An arginine on a helix near the target's N terminus marked this site, offering a binder both a positive charge and a long side chain to lie against. The target was the addiction module toxin RelE from Spirochaetales. Every structure and effect described here came from computational prediction, and none was measured.

Target sequence: MRIFKTKRFTKLSDKAGITDTDLITAAEEVNRGEYEADLGGGVFKKRVARVGAGKSGGYRVILFFRQDERLIFSYVFAKSNRGNIDDAELRAFRATAKGDLEYTEDQMNAFVKKGLYKELGA

Starting binder, an 86-residue minibinder: MKKYEDLSADEFLEIFEEIVDSDDEDSVSRETLVELLSAMVKQVPDEEAKKEMEEQLEMVKNSDALLAFFESLVYAFIYQKEKEKQ

This is the structural model for those sequences.
């Protein structure tokens, strides 16, 4: 399975102190069916622990996932800042997921080469 | 401001990367990014799609999901522009 994060997610996760190792672990858990919610359209919500913040994870990630093939980390938020995403936001994430999960391997490779996505574990 | 009118694909990408990589406050970076995204949306050939995107851009200031959506459109926009250069 290929794992990616968007440029915006990279910025947000760095500020939150979430490491690539934490994200790879979370992605492998999702691939095994371990997630907080399946939001439909390939969109999932997953709880992620923070490095250096102890065990109580305050962060949720929104990710786009096709089993054994592709996972893209798209958005991260602290539960203390937001309780959840609203319906309009969810529709936007589903539209984004459709594109991101349907890109060819050549398109994904081009996006990584341009620095628009970062591939994890490569 | 009309800073981002008439940008080439390479210029657009360079500015996009600078905005996203900025350590500025999120609200300031978001306003600048919305201005850049507006220039991209004005180039959308389908008038109905353009009108819908223009309406949604006003909401980007208050929605991280819409911001992420429009940022993903930048990737597709740049990719399409590069394929069209013959």
């Amino acid at each position: 399975m290929r794992i990616f994060k968007t440029k915006r997610f990279t910025k947000l996760s760095d500020k939150a102190g979430i490491t690539d190792t934490d994200l790879i672990t979370a992605a492998e858990e999702v691939n095994r069916g371990e997630y907080e919610a399946d939001l439909g359209g390939g969109v999932f919500k997953k709880r992620v622990a923070r490095v250096g913040a102890g065990k109580s994870g305050g962060y949720r990630v929104i990710l786009f996932f096709r089993q054994d093939e592709r996972l893209i980390f798209s958005y991260v938020f602290a539960k203390s800042n937001r309780g959840n995403i609203d319906d309009a936001e969810l529709r936007a994430f589903r539209a984004t997921a459709k594109g991101d999960l349907e890109y060819t391997e050549d398109q994904m490779n081009a996006f990584v080469k341009k620095g628009l996505y970062k591939e994890l574990g490569a | 401001m009309k800073k981002y009118e008439d940008l080439s694909a390479d210029e657009f990408l360079e500015i996009f990367e600078e905005i996203v990589d900025s350590d500025d406050e999120d609200s300031v970076s978001r306003e600048t990014l919305v201005e850049l995204l507006s220039a991209m949306v004005k180039q959308v050939p389908d008038e109905e799609a353009k009108k819908e995107m223009e309406e949604q851009l006003e909401m980007v200031k208050n929605s991280d999901a819409l911001l992420a959506f429009f940022e993903s459109l930048v990737y597709a926009f740049i990719y399409q522009k590069e394929k069209e250069k013959q």

That arginine, Arg8, initially formed a salt bridge with binder Glu71. The binder's second helix met target Lys7 and Lys11, while its fifth ran from target Ala92 and Thr96 to Phe111 and Leu116. Each mutant was built on and compared with the reference, the best design so far. All mutations were in the binder.

## Mutant 1: positions 17 and 68

Glu17 to Met with Ala68 to Ile left predicted binding about the same. Methionine lay against target Lys7, as glutamate had. On helix 5, alanine had only grazed the target, whereas isoleucine reached its Glu89, Ala92 and Phe93. The pose shifted and binder Glu71 lost its salt bridge, perhaps offsetting the added packing.

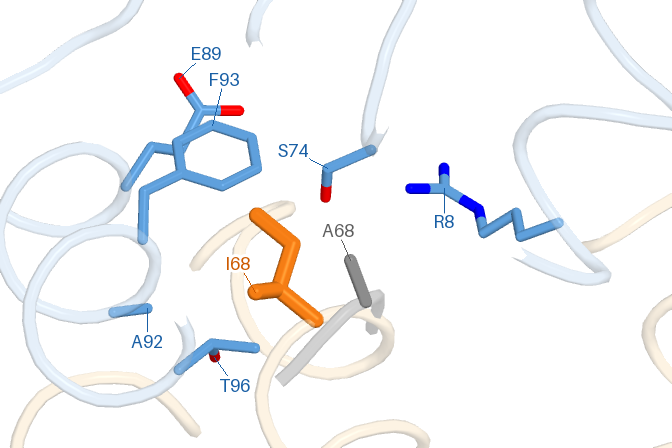
Ala68 to Ile near target Glu89, Ala92 and Phe93, with the old side chain gray, the new one orange and target residues blue. Throughout, dashed lines are the polar contacts of just the one model drawn; the text goes by what most predictions agree on, which may be fewer bonds.

## Mutant 2: positions 17 and 22

Given Glu17 to Met and Ser22 to Glu, the binder was expected to bind much as before. Met17 again rested on target Lys7, suggesting that this contact needed no negative charge. Loop residue Ser22 had made a backbone hydrogen bond to target Lys11, and glutamate found no lasting partner despite the nearby positive charge.

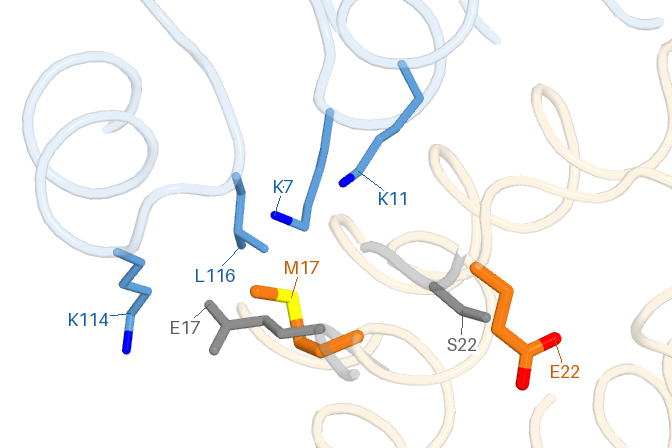
Glu17 to Met and Ser22 to Glu, with target Lys7 and Lys11.

## Mutant 3: positions 16 and 63

The outcome of Phe16 to Val with Ser63 to Asp was a large loss in predicted binding. The mutant could not be placed reliably. Ser63 had hydrogen-bonded to target Glu89, which an aspartate would plausibly repel. Phe16 had made no stable target contact, but shrinking it may have loosened the binder's fold, so either mutation could have been responsible.

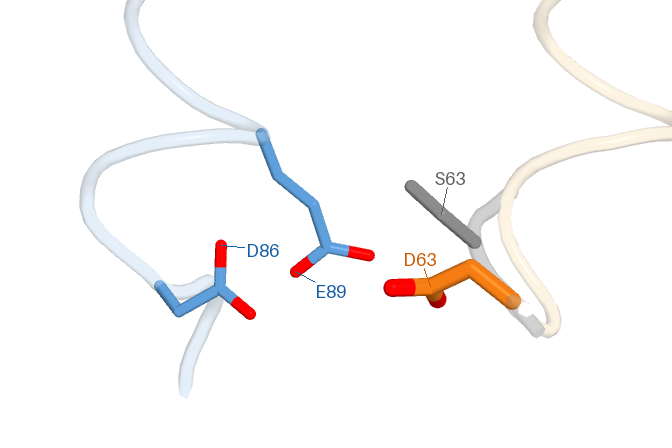
Ser63 to Asp, laid onto the reference's pose, with target Asp86 and Glu89.

## Mutant 4: positions 23 and 69

With Asp23 to Gly and Phe69 to Tyr, the binder was predicted to hold the target about as avidly as the reference. Loop position 23 stayed marginal, brushing target Lys15 instead of Lys11. Phe69 had covered target Ala92, Ala95 and Thr96, while the more polar tyrosine only skimmed Thr96. New packing by binder Val20 against target Arg8 and Lys11 may have compensated.

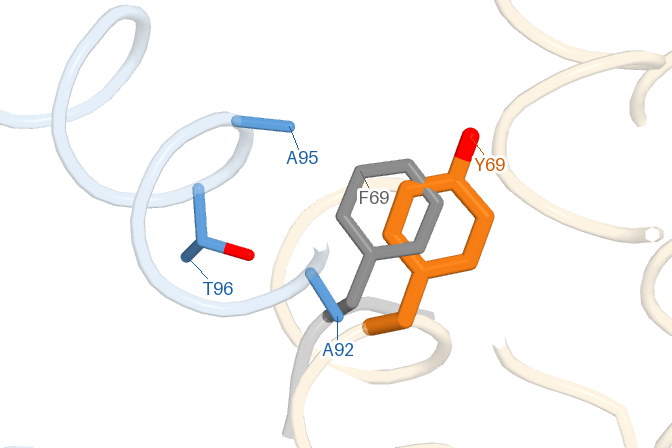
Phe69 to Tyr, with target Ala92, Ala95 and Thr96.

## Mutant 5: positions 64 and 69

For Asp64 to Tyr with Phe69 to Leu, the prediction was little change. Tyr64 kept the loop's contact with target Tyr75 and added a backbone hydrogen bond to target Glu89. Leucine remained on target Ala92 and Thr96, exchanging Ala95 for Phe93, so an aliphatic side chain appeared adequate there. Elsewhere, the salt bridges to target Lys7 and Arg8 were lost.

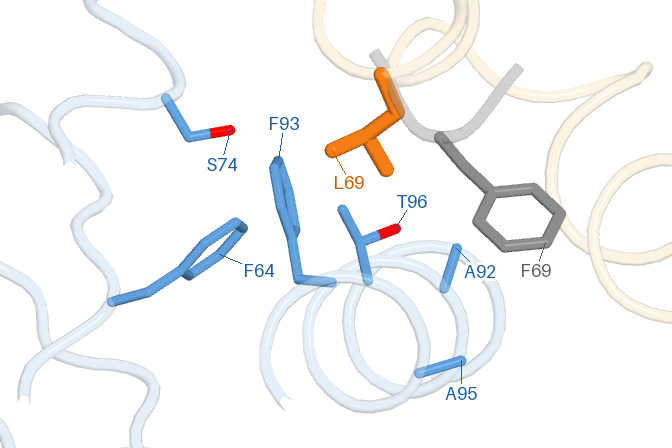
Phe69 to Leu, with target Ala92, Phe93, Ala95 and Thr96.

## Mutant 6: positions 16 and 69

Phe16 to Met and Phe69 to Asn made no real difference to modelled binding. In a shifted pose, Met16 came just within reach of target Leu116. Asparagine replaced the ring's nonpolar contacts with a hydrogen bond to target Thr96. Position 69 thus seemed tolerant in this reference.

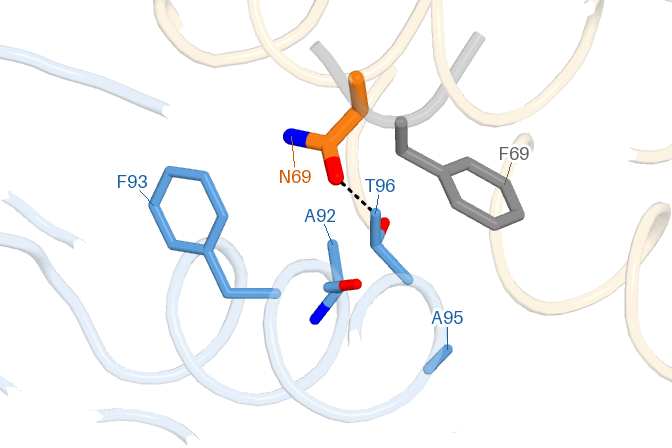
Phe69 to Asn, with target Ala92, Phe93, Ala95 and Thr96.

## Mutant 7: positions 49 and 72

A binder carrying Ala49 to Ile and Ser72 to Gly was expected to bind about equally well. Position 49, on helix 4, had no consistent target contact with either residue. Ser72 had lightly touched target Thr96 and Tyr103, and glycine kept only the first, so there was probably little to lose.

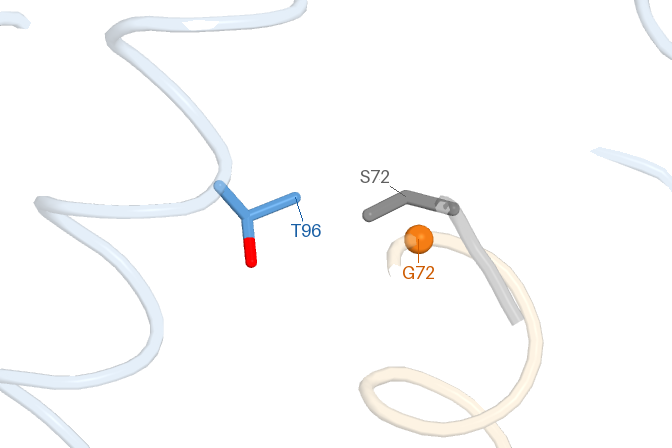
Ser72 to Gly, with target Thr96.

## Mutant 8: positions 21 and 23

Asp21 to Tyr with Asp23 to Leu brought no clear change in computed binding. Asp21 had formed a salt bridge with target Lys7 and a backbone hydrogen bond to Lys11. Tyrosine lay against Lys7 instead, and Leu23 took over the backbone bond. As the pose moved, binder Glu71 traded its salt bridge for hydrogen bonds to target Thr6 and the backbone of Lys7 and Arg8.

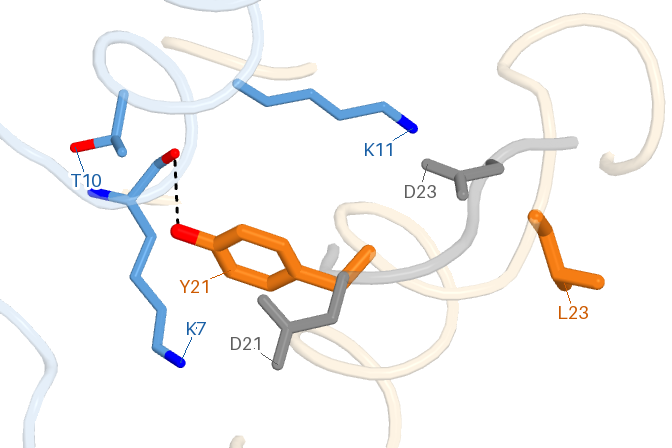
Asp21 to Tyr and Asp23 to Leu, with target Lys7, Thr10 and Lys11.

## Mutant 9: positions 20 and 71

With Val20 to Ile and Glu71 to Arg, the binder was expected to bind far less avidly than the reference. No dependable pose emerged. Val20 had leaned on target Lys7, and Glu71 had paired with target Arg8. Earlier mutants had shed that salt bridge at no predicted cost, so placing a positive charge beside Arg8 was a likelier cause, although the bulkier Ile20 could have contributed.

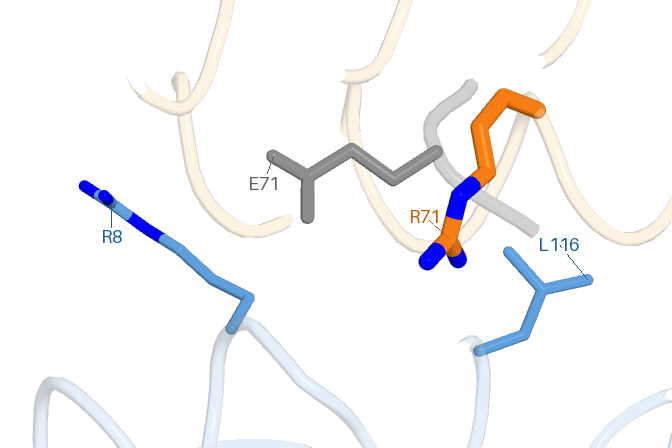
Glu71 to Arg, with target Arg8 and Leu116.

## Mutant 10: positions 71 and 75

The forecast for Glu71 to Tyr with Tyr75 to Trp was weaker binding. The pose was again uncertain. Binder Tyr75 had sat against target Phe111, Leu116 and Tyr117, hydrogen-bonding to the Leu116 backbone. Tryptophan may have been too large there, and Tyr71 removed the carboxylate facing target Arg8. The two effects could not be separated.

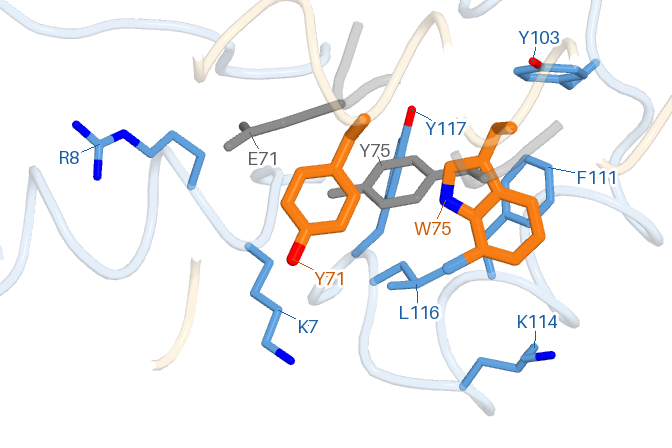
Glu71 to Tyr and Tyr75 to Trp, with target Arg8, Phe111, Leu116 and Tyr117.

## Mutant 11: positions 45 and 75

Pro45 to Lys and Tyr75 to Ile made predicted binding far better. Isoleucine gave up tyrosine's hydrogen bond but kept target Phe111, Leu116 and Tyr117 and added Tyr103. The pose shifted, bringing binder Glu25 into a salt bridge with target Lys15 and binder Met59 onto target Arg91 and Ala92. A compact nonpolar side chain may have let helix 5 settle better. Loop position 45 had no steady contact before or after, though an indirect effect remained possible. This mutant became the reference, carrying both mutations forward.

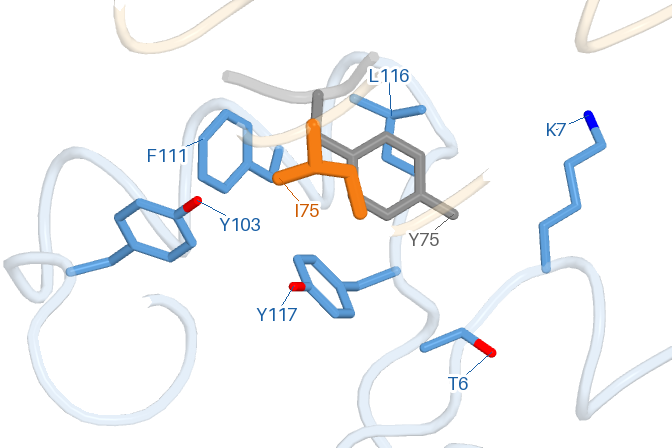
Tyr75 to Ile, with target Tyr103, Phe111, Leu116 and Tyr117.

## Mutant 12: positions 65 and 69

Given Ala65 to Gly and Phe69 to Tyr, the binder was predicted to bind worse. In the new reference, Ala65 rested on target Tyr75, and Phe69 on target Glu89, Ala92 and Phe93. Glycine lost the Tyr75 contact, and tyrosine retained only Ala92. Since Tyr69 had been tolerated earlier, suspicion fell on a more flexible loop, but the pose had changed since then.

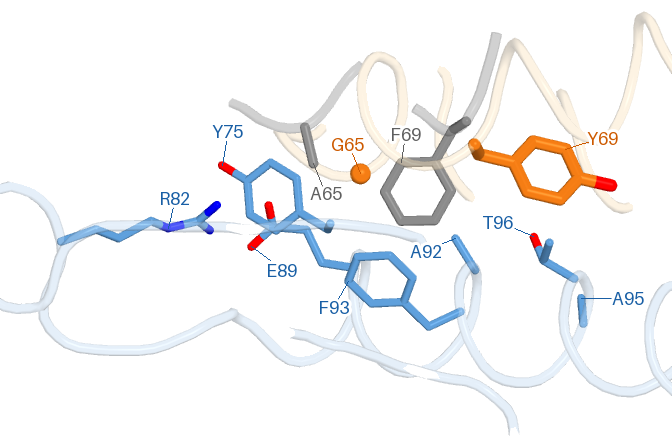
Ala65 to Gly and Phe69 to Tyr, with target Tyr75, Glu89, Ala92 and Phe93.

## Mutant 13: positions 64 and 68

The result of Asp64 to Pro with Ala68 to Thr was a large improvement in predicted binding. Both original residues had made only glancing contacts. Proline now lay against target Arg82, and threonine against target Tyr75. Proline may have stiffened the loop before helix 5 while removing a negative charge near target Glu89, and threonine may have filled a small gap. Neither was tested alone, and both passed into the new reference.

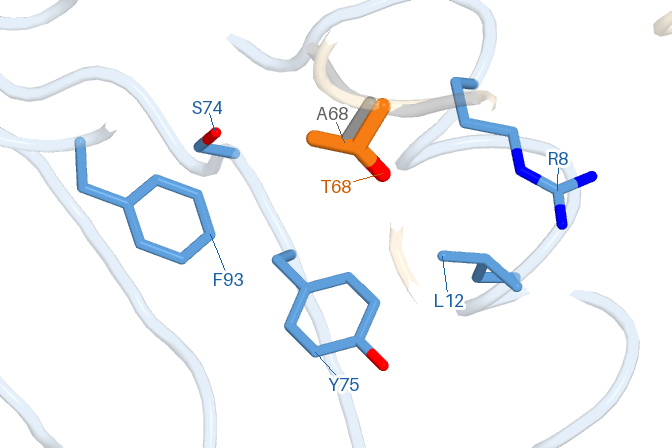
Ala68 to Thr, with target Arg8, Ser74, Tyr75 and Phe93.

## Mutant 14: positions 65 and 78

With Ala65 to Ile and Ile78 to Val, the binder was modelled as less avid than the reference. Ile65 added target Glu89 and Phe93 to alanine's contact with Tyr75. Val78, on helix 5, kept target Leu116 and added Lys114. However, binder Pro64 left target Arg82 and binder Met59 left target Ala88, suggesting that extra bulk displaced the loop.

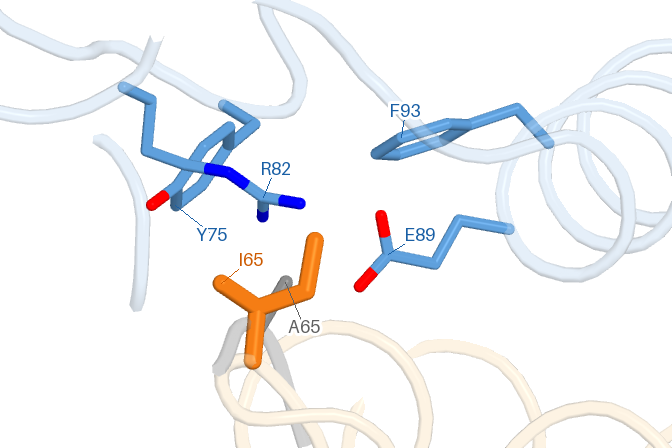
Ala65 to Ile, with target Tyr75, Arg82, Glu89 and Phe93.

## Mutant 15: positions 76 and 78

For Ala76 to Ile with Ile78 to Thr, the prediction was much weaker binding. Position 76 only brushed target Tyr103 either way. Thr78 met target Lys114 and Leu116, as valine had, and binder Pro64 again lost target Arg82. Both smaller residues at 78 accompanied losses, so Leu116 may have preferred isoleucine's larger nonpolar surface. The contacts did not explain the size of this drop.

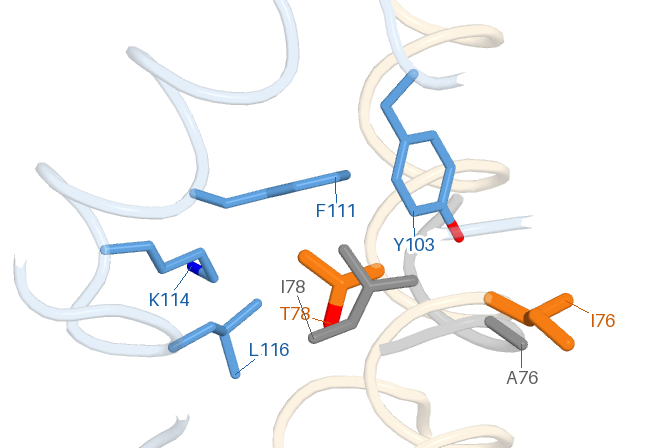
Ala76 to Ile and Ile78 to Thr, with target Tyr103, Phe111, Lys114 and Leu116.

## Mutant 16: positions 56 and 79

Gln56 to Ile and Tyr79 to Asn left computed binding essentially unchanged. On helix 4, isoleucine kept target Ala95 but lost Ala92 and glutamine's hydrogen bond to Thr96. Asn79 stayed against target Tyr103 and hydrogen-bonded to Gln107, which tyrosine had simply leaned on. The polar gain and loss may have balanced.

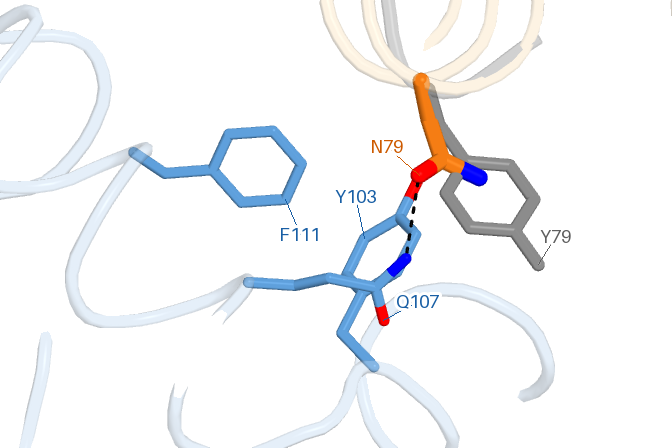
Tyr79 to Asn, with target Tyr103, Gln107 and Phe111.

## Mutant 17: positions 67 and 72

A binder given Leu67 to Asp and Ser72 to Leu was expected to bind far worse. Leu67 had lain along target Arg8. Aspartate added a salt bridge to it, but binder Glu25 lost its own, so the pairing merely moved. Leu72 kept serine's contact with target Thr96 and reached target Phe64. Crowding there, or the loss of nonpolar cover at 67, could have explained the drop.

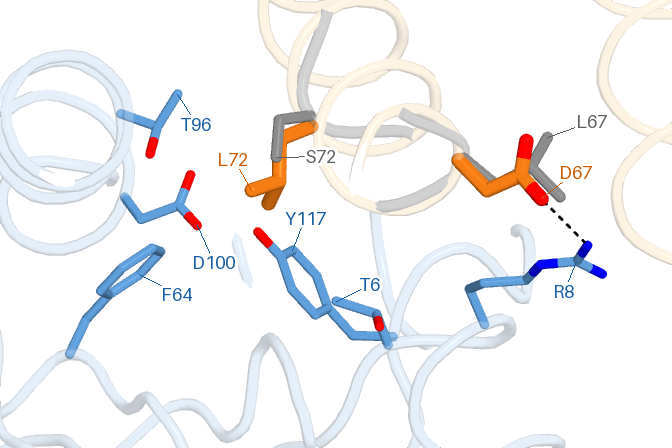
Leu67 to Asp and Ser72 to Leu, with target Arg8, Phe64 and Thr96.

## Mutant 18: positions 59 and 60

Met59 to Trp with Val60 to Trp reduced predicted binding. Met59, on helix 4, had spanned target Ala88, Arg91 and Ala92, and tryptophan lost Ala88. Trp60 pressed on Ala92, which valine had hardly reached. Two rigid rings probably fitted this alanine-rich helix face less well than the smaller originals.

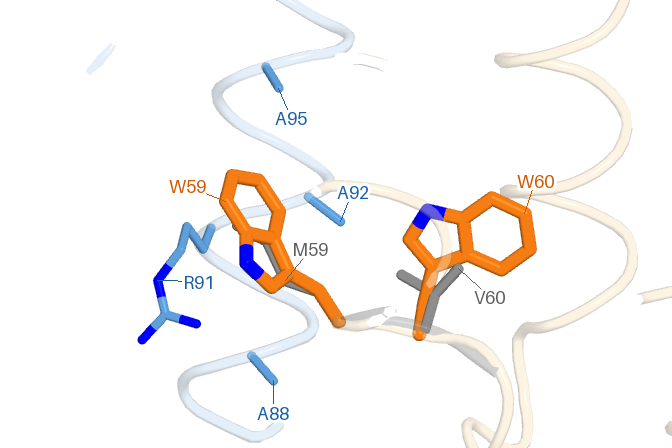
Met59 to Trp and Val60 to Trp, with target Ala88, Arg91, Ala92 and Ala95.

## What the target wanted

The best design was mutant 13, which carried Pro45 to Lys, Asp64 to Pro, Ala68 to Thr and Tyr75 to Ile. Its predicted binding was far better than the starting binder's, and its interface was modelled with confidence.

Final sequence: MKKYEDLSADEFLEIFEEIVDSDDEDSVSRETLVELLSAMVKQVKDEEAKKEMEEQLEMVKNSPALLTFFESLVIAFIYQKEKEKQ

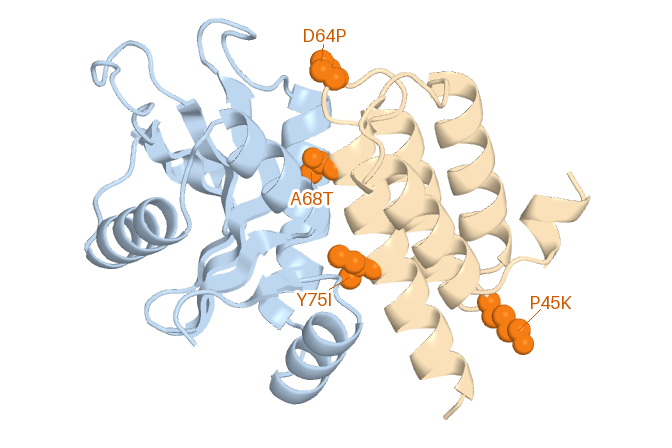
The final complex, with the target pale blue, the binder pale orange and the side chains that differ from the start as orange spheres.

Mutations came in pairs, so preferences at single positions remained inferences. The predictions favored medium-sized nonpolar residues on helix 5, with Ile75 against target Tyr103, Phe111, Leu116 and Tyr117, and Ile78 beside it on Leu116. At the target's Lys7 and Arg8, they favored keeping binder Glu71, which hydrogen-bonded to their backbone and to Thr6. Binder Val20 and Leu67 supplied packing there, and Asp21 and Glu25 supplied salt bridges.

Around the binder's 63–65 loop, the predictions favored compact residues: Ser63 at target Glu89, Pro64 at target Arg82, and Ala65 and Thr68 on target Tyr75. Flexible Met59 and nonpolar Phe69 covered the target helix around Ala92, and position 72 did best when small. Binder positions 17, 21–23, 56 and 79 accepted changes without predicted gain.

The predictions argued against like charges facing target Arg8 or Glu89, tryptophan at binder positions 59, 60 or 75, glycine or isoleucine at 65, aspartate at 67 together with leucine at 72, and smaller side chains at 78.